# Side-chain changes in an antibody Fv directed at a carrier domain

The starting design was a 231-residue antibody Fv whose position on its target, a carrier domain-containing protein from Actinomycetota, could not be modelled with confidence.

Target sequence: MTSEAATPTALSIDEDTVLAQIAATLRELPDAGLEDAEISRETLFHDDLELESIDLVTLAGLLREQYGERVNLALFIADLELDEIIALTVGQLADYVTASLRATEES

Starting design: VH: EVQLVQSGAEVKKPGSSVKVSCKASGGTFRKYVISWVRQAPGQGLEWMGGIRPARGTTNYAQKFQGRVTITADESTSTAYMELSSLRSEDTAVYYCARRRIARGKPPSWGQGTLVTVSS VL: NFMLTQPHSVSESPGKTVTISCTRSSGSFRPRSLYWYQQRPGSAPTTVIYRANNRPSGVPDRFSGSIDSSSNSASLTISGLKTEDEADYYCQSSDSFLSLEVFGGGTKLTVL

This is the structural model for those sequences.
């Protein structure tokens, strides 16, 4: 069952469902040690999850597979200053994904 | 609570190597970062390096780069620290410490292993 | 690259409050990377504060941690001081971007 079985409108795409999907994806990252990690909106990618370059590449591929070309992690990160990347939360990624899905649906 | 048990004290000659083990008594090993910290007599704590066992990724303090090798064996839940080309100033108690990734838990420490380097 | 500076020693009477400082030389403290350890003579360190202000189970609530951004200094505060608190105390901070862990020089607490 997909996260929301209802008609795919902008109102059926919500941040909590996307957050849960991203958290599940993060727990699947090979050899990251995150299989039962506690992941919330406030979880920091850098300080909490300690992801490495290979993890980011893998995550980018998984997100594109799940959400299609409209979600591009490399472009999302490219717009961020170093301080923003260090402070990046899982919630912020979820918000980006949600906004990207809603914008595509409305177009 | 996880208990970290380290191998016993060693007496070594200058120029030789030592390998200290650190075994976790419970829980999954792959969800942790293992750090090695030493303390020379009368001195403070000094970080040597660490390992992320799930991937085998290591980081070493610059001072020890080239002399220290940190490894982990998931099947035995044991981490190892090998220090080569020993000198008298390497005489210290060597500790392992373990912290959980992404759960915000306090680090736990092993009991320490005394390594004495003397002629 | 940064250093953590602690006073060499502090002393205070039983029942009083003591504060041990830890000043970071460059860059701001990141709370999730700040730890305090207690080490009694002949023993391994134990964690008394993790992630800036959290106490592990079994650590009395008279132990607390804080960060002062204006002085770029972390503090360990022990109220209701007991003779059993006599130990060496170390702060630790990291820069997870550089995968570097740094210990302060340690502070010897004497309870008179």

All structures and effects on binding described here were computed, not measured. Binder residues are labelled VH or VL and numbered sequentially along each chain; residues without a chain label belong to the target. Each mutant was made from, and compared with, the best design so far, termed the reference.

## 1. VH K31R+R52H

VH Lys31 in CDR-H1 became arginine, and VH Arg52 in CDR-H2 became histidine. Neither had assignable contacts. The mutant was predicted to bind more weakly, and its placement was too uncertain to show why.

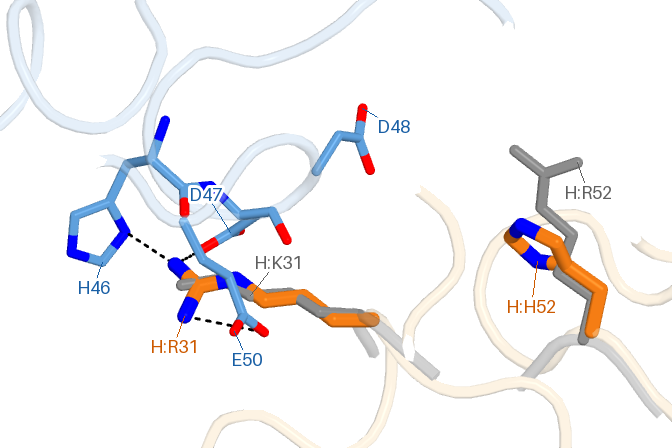
VH K31R+R52H near His46, Asp47, Asp48 and Glu50, with the old binder laid onto the new pose, old side chains gray, new ones orange and target residues blue. The close-ups each come from a single predicted structure, whose polar contacts are dashed; some don't hold up in repeat predictions, and the text doesn't count them.

## 2. VH R30T+A54T

Threonine replaced both VH Arg30 in CDR-H1 and VH Ala54 in CDR-H2, whose partners were unknown. The pair underperformed in silico. It removed a positive charge, but no reliable pose linked that loss to the result.

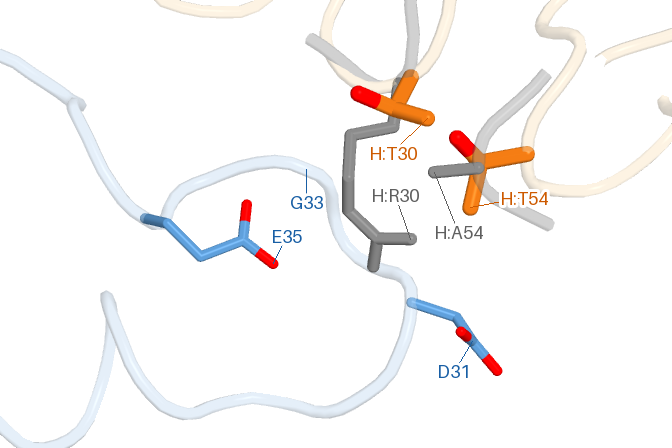
VH R30T+A54T beside Asp31, Gly33 and Glu35.

## 3. VH I101L + VL R32Y

VH Ile101 in CDR-H3 became its isomer leucine, and VL Arg32 in CDR-L1 became a neutral tyrosine, again without known contacts. These changes were expected to hurt. The binding geometry remained unresolved and offered no explanation.

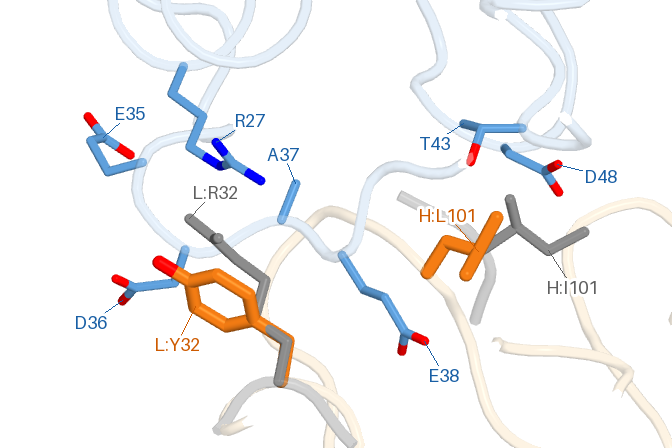
VH I101L + VL R32Y near Glu35, Asp36, Glu38 and Asp48, with the old binder laid onto the new pose.

## 4. VH I101L+A102N

The same leucine was combined with asparagine in place of neighbouring VH Ala102, in a loop not yet located on the target. Weaker binding was predicted, with no dependable contacts to account for it.

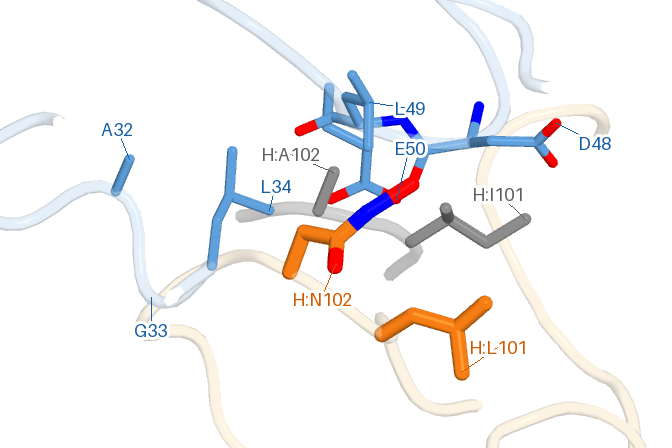
VH I101L+A102N near Leu34, Asp48, Leu49 and Glu50, with the old binder superimposed on the new pose.

## 5. VH R103P + VL R32Y

Two arginines without defined partners were exchanged, VH Arg103 in CDR-H3 for proline and VL Arg32 for tyrosine. The mutant underperformed the starting design in silico. Lost charge or a constrained loop might have contributed, although the pose was too doubtful to tell.

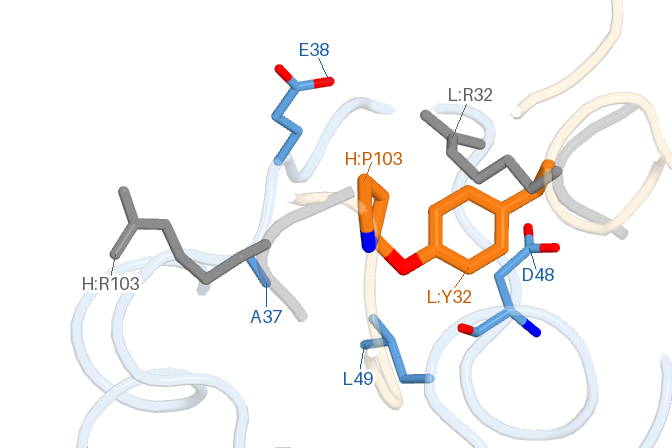
VH R103P + VL R32Y near Ala37, Glu38, Asp48 and Leu49, with the old binder laid onto the new pose.

## 6. VH T57R

VH Thr57 in CDR-H2, which had no established contact, became arginine. This mutant was predicted to bind more tightly and became the reference. The Fv now adopted a well-defined pose on an acidic stretch of loops and helices, with VH Arg57 lying against Glu52 and forming a salt bridge to it. The long, cationic side chain probably supplied an anchor that threonine could not.

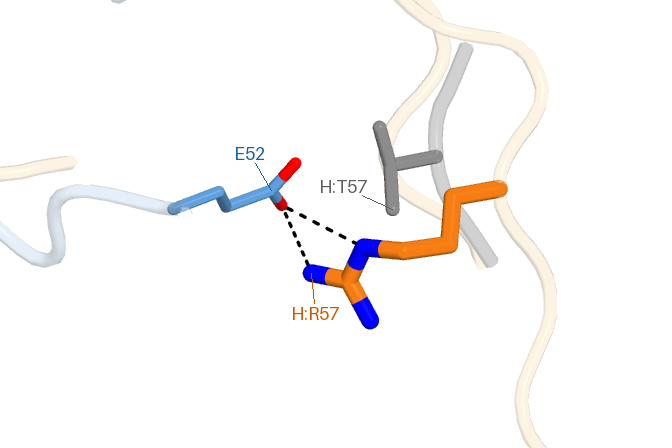
VH T57R beside Glu52.

## 7. VH R55N+I101K

Asparagine replaced VH Arg55, and lysine replaced VH Ile101. The arginine, in CDR-H2, had hydrogen-bonded to the backbone of Pro30 and Asp31, rested against Asp31 and Glu52, and formed salt bridges with Glu52 and Asp55. The isoleucine had only grazed Ala32, Gly33, Leu49 and Glu50.

The combination was expected to hurt and was not kept. VH Asn55 made only a hydrogen bond to Glu52. VH Lys101 lay against Glu50 and took over a hydrogen bond to the Ala32 backbone from VH Arg52, which now paired with Glu50. The losses at VH position 55 plausibly outweighed these gains.

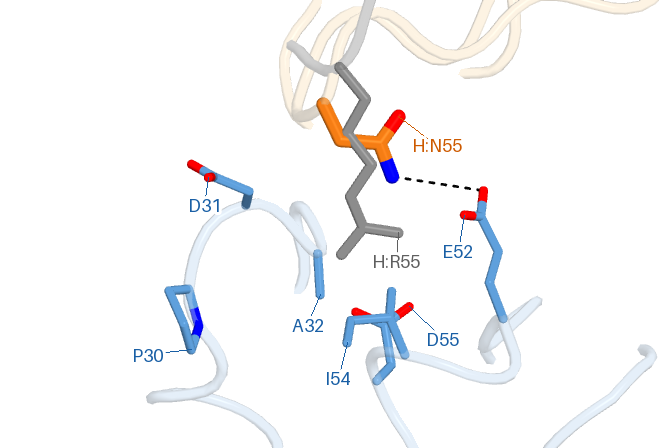
VH R55N among Pro30, Asp31, Glu52 and Asp55.

## 8. VL R32Y

Tyrosine was introduced alone at VL Arg32, which had packed against Leu44, Asp47 and Asp48 and formed a salt bridge with Asp48. The mutant was predicted to bind more weakly. The ring kept only the packing against Asp48, suggesting that this acidic patch favored a positive charge over aromatic bulk.

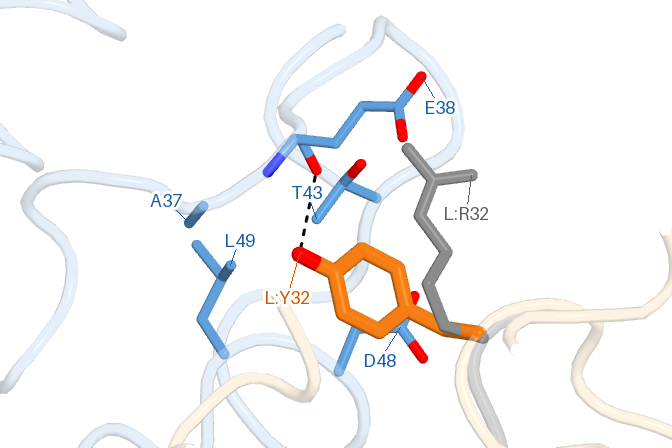
VL R32Y near Glu38, Thr43, Asp48 and Leu49, with the old binder superimposed on the new pose.

## 9. VH A54I+R55F

VH Ala54, which brushed Asp31, became isoleucine, while phenylalanine replaced VH Arg55, the partner of Glu52 and Asp55. Predicted binding was far weaker, and no reliable pose remained. Phenylalanine cannot reproduce arginine's polar bonds, a likely cause, although crowding by isoleucine could also have contributed.

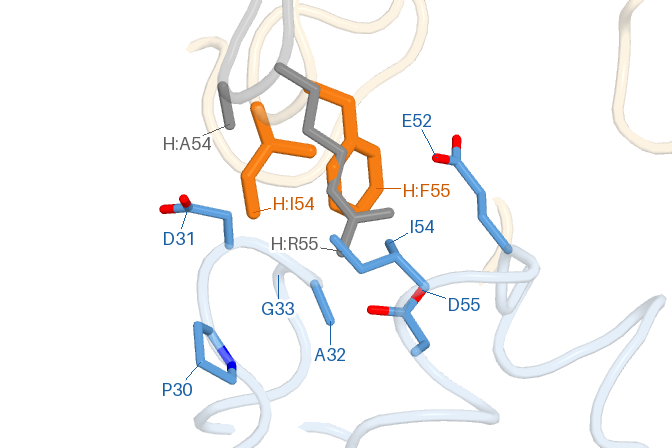
VH A54I+R55F near Pro30, Asp31, Glu52 and Asp55, with the mutant laid onto the earlier design's pose.

## 10. VH A102I

Isoleucine replaced VH Ala102, which sat against Leu49 and hydrogen-bonded through its backbone to Glu50. This single change was expected to hurt severely. The Fv could no longer be placed with confidence, perhaps because a larger, branched side chain prevented the close approach of the CDR-H3 backbone.

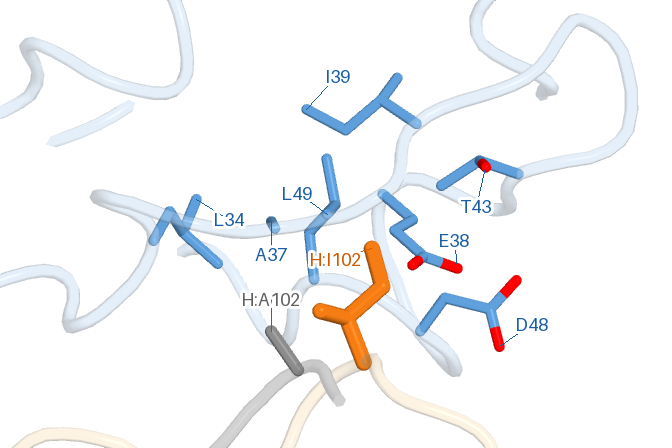
VH A102I among Leu34, Ala37, Glu38, Asp48 and Leu49.

## 11. VL P31R+R32Y

VL Pro31, which had no persistent contact, became arginine, while VL Arg32, the partner of Asp48, became tyrosine. The mutant greatly underperformed in silico, and its pose was uncertain. An adjacent arginine apparently could not stand in for the original, and removing proline may also have altered the loop.

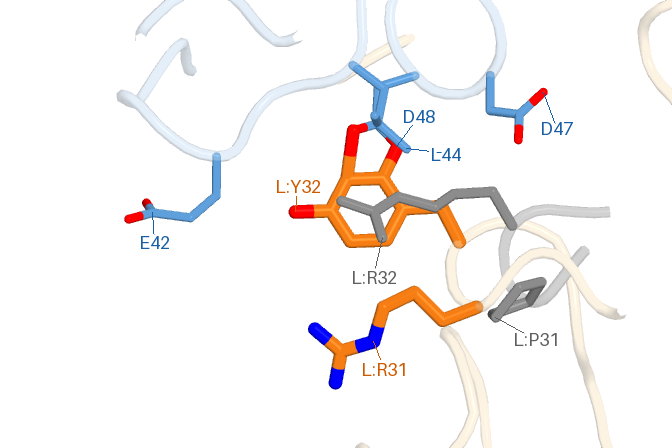
VL P31R+R32Y beside Glu42, Leu44, Asp47 and Asp48.

## 12. VH R55Q + VL R32G

Glutamine replaced VH Arg55, which bridged to Glu52 and Asp55, and glycine replaced VL Arg32, which bridged to Asp48. The mutant was predicted to bind far more weakly. It had no settled orientation, as might follow from giving up charge pairing at two separate acidic patches.

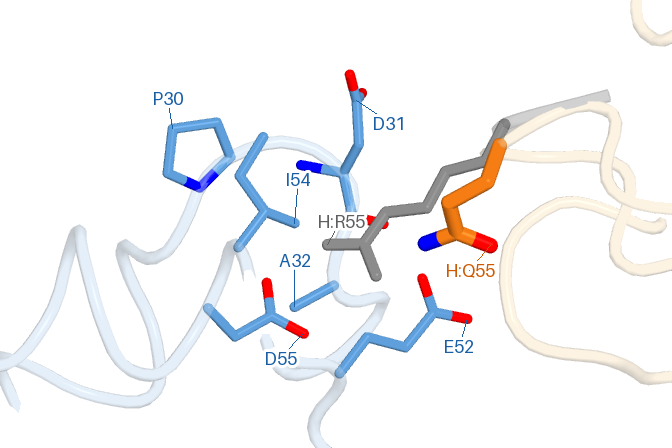
VH R55Q near Pro30, Asp31, Glu52 and Asp55, with the mutant laid onto the earlier design's pose.

## 13. VH K31H+P53L

VH Lys31, in marginal contact with Gly33, Glu35 and Asp36, became histidine. VH Pro53, which had no regular partner, became leucine. The pair outperformed the reference in silico and was carried forward with VH T57R.

VH His31 packed against Gly33 and hydrogen-bonded to Glu35 and Asp36, while VH Arg52 gained packing against Glu50. The compact ring seemed to fit this target loop better than flexible lysine. VH Leu53 made no lasting contact, but an indirect contribution through CDR-H2 could not be excluded.

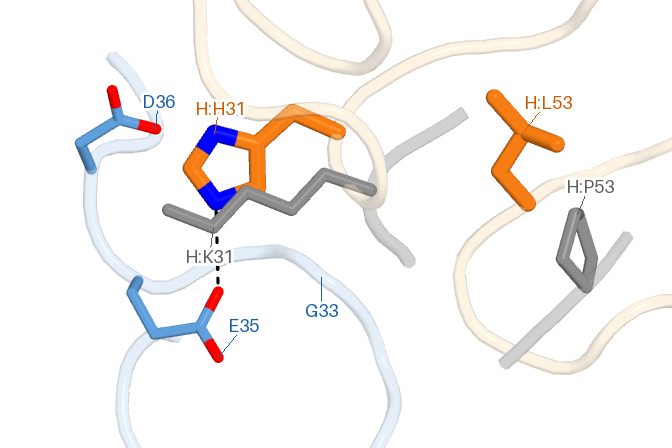
VH K31H+P53L with Gly33, Glu35 and Asp36.

## 14. VH H31L+R100H

Leucine replaced VH His31, the hydrogen-bonding partner of Glu35 and Asp36, and histidine replaced VH Arg100 in CDR-H3, which formed a salt bridge with Asp36. Binding was predicted to weaken. VH Leu31 merely skimmed Gly33 through Asp36, VH His100 found no stable partner, and VH Arg52 lost a salt bridge with Glu52. Both changes removed polar bonds to the same acidic loop, so either could have been responsible.

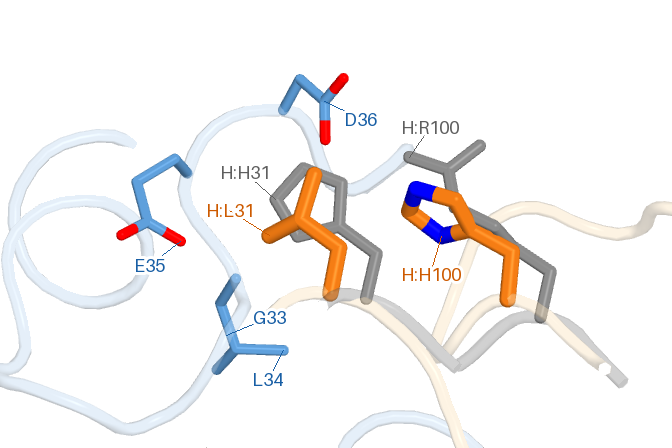
VH H31L+R100H beside Gly33, Leu34, Glu35 and Asp36.

## 15. VL S96W+E101Y

In CDR-L3, VL Ser96, whose backbone hydrogen-bonded to His46, became tryptophan, and VL Glu101, which had no consistent contact, became tyrosine. Predicted binding was essentially unchanged, and the reference was retained. VL Trp96 lacked the His46 bond and only brushed Glu50, VL Tyr101 remained unengaged, and VH Arg52 lost its bridge to Glu52. The contacts did not explain why these losses were tolerated.

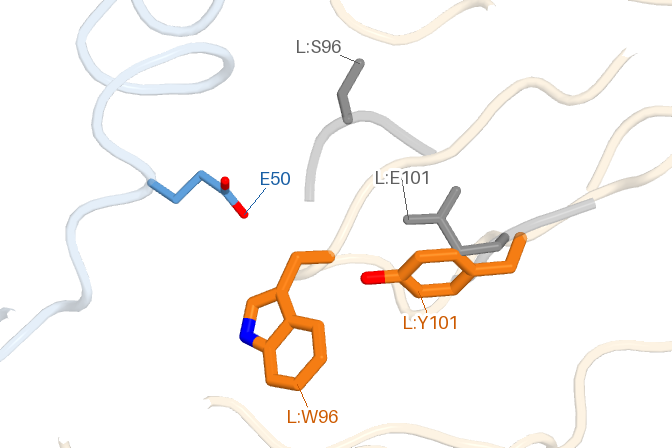
VL S96W+E101Y with Glu50, the old binder being laid onto the new pose.

## 16. VH R99Y+R100G

VH Arg99 and VH Arg100, which formed salt bridges with Glu50 and Asp36 respectively, became tyrosine and glycine. Together the changes were expected to hurt greatly. No trustworthy pose emerged, probably because CDR-H3 had lost charged links to both sites, though glycine may also have loosened the loop.

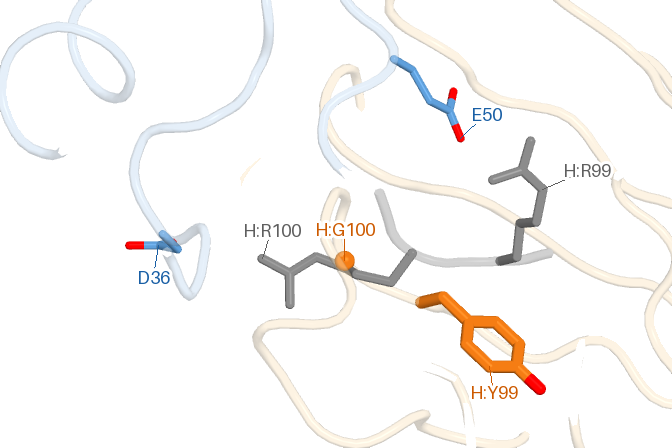
VH R99Y+R100G with Asp36 and Glu50.

## 17. VH I101K + VL S96T

Lysine replaced VH Ile101, which lightly touched Leu34, Asp48, Leu49 and Glu50, and threonine replaced VL Ser96, whose backbone bonded to His46. The mutant was predicted to bind more tightly, and both changes entered the reference.

VH Lys101 hydrogen-bonded to the Ala32 backbone and lay against Leu34 and Glu50. VL Thr96 preserved the His46 bond and added packing against Ile86. Elsewhere, VH Arg103 gained a salt bridge with Asp36, and VH His31 settled against Glu35. VH Arg52 exchanged its Glu50 packing and its bonds to the Ala32 and Glu50 backbones for a salt bridge with Glu50.

Lysine's amino group and threonine's extra methyl may each have helped, but their effects were not separated. The contrast with mutant 7 suggested that VH R55N had been the liability there.

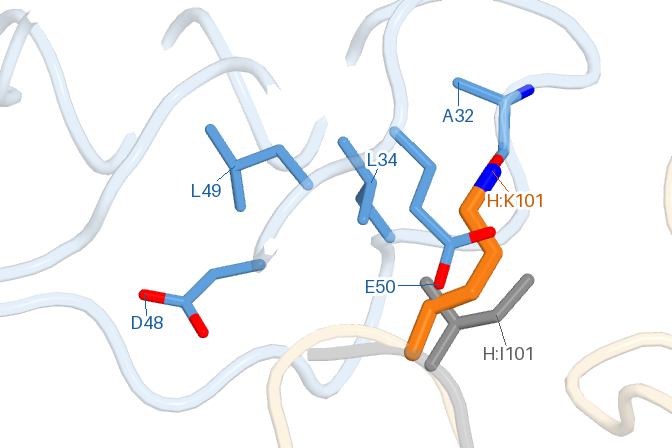
VH I101K among Ala32, Leu34, Asp48, Leu49 and Glu50.

## 18. VL R32Y

Tyrosine was tested in the updated reference, where VL Arg32 hydrogen-bonded to the Glu42 backbone, packed against Leu44, Asp47 and Asp48, and formed a salt bridge with Asp48. The mutant underperformed in silico by a wide margin. VL Tyr32 touched only Leu44, VL Arg30 lost its packing against Asp47, and VH Arg103 lost its bridge to Asp36. The penalty exceeded that in mutant 8, possibly because the disruption now extended to both chains.

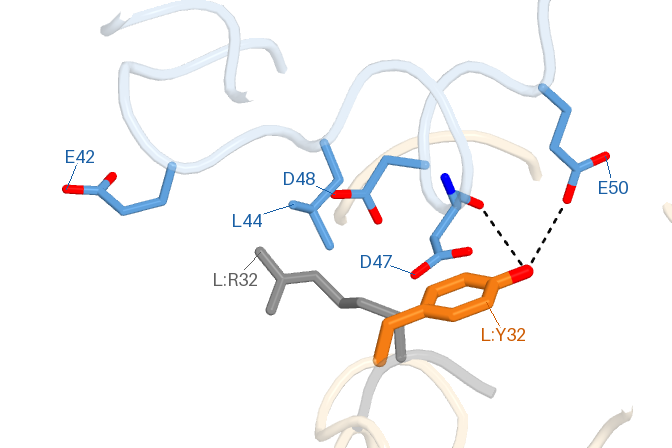
VL R32Y beside Glu42, Leu44, Asp47, Asp48 and Glu50.

## The resulting design and the target's preferences

The best design overall was mutant 17, carrying VH K31H+P53L+T57R+I101K and VL S96T. It was predicted to bind far more tightly than the starting design, through a confidently modelled interface.

Final design: VH: EVQLVQSGAEVKKPGSSVKVSCKASGGTFRHYVISWVRQAPGQGLEWMGGIRLARGRTNYAQKFQGRVTITADESTSTAYMELSSLRSEDTAVYYCARRRKARGKPPSWGQGTLVTVSS VL: NFMLTQPHSVSESPGKTVTISCTRSSGSFRPRSLYWYQQRPGSAPTTVIYRANNRPSGVPDRFSGSIDSSSNSASLTISGLKTEDEADYYCQSSDTFLSLEVFGGGTKLTVL

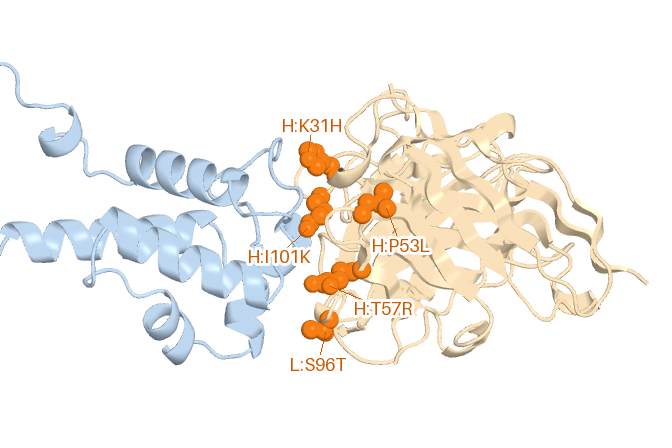
The whole final complex, with the target pale blue, the binder pale orange and side chains that differ from the start as orange spheres.

The predictions favored long, positively charged side chains matched to the target's carboxylates. VH Arg55 and VH Arg57 converged on Glu52, with the former also reaching Asp55. VH Arg52 and VH Arg99 paired with Glu50, while VH Arg100 and VH Arg103 engaged Asp36, the latter also reaching Glu38. VH Arg30, VL Arg30 and VL Arg32 met Asp31, Asp47 and Asp48 respectively. Single changes supported arginine directly at VH position 57 and VL position 32; elsewhere the evidence came from paired changes or contacts alone.

Fit appeared to matter alongside charge. The favored design had a hydrogen-bonding histidine at VH position 31, a lysine reaching the Ala32 backbone at VH position 101, and a threonine beside Ile86 at VL position 96. A small residue was preferred at VH position 102, where alanine ultimately rested against Ala37 and made backbone-to-backbone hydrogen bonds with Glu38 and Asp48. The predictions argued against enlarging that alanine, and against trading the salt-bridging arginines for aromatic or shorter neutral side chains.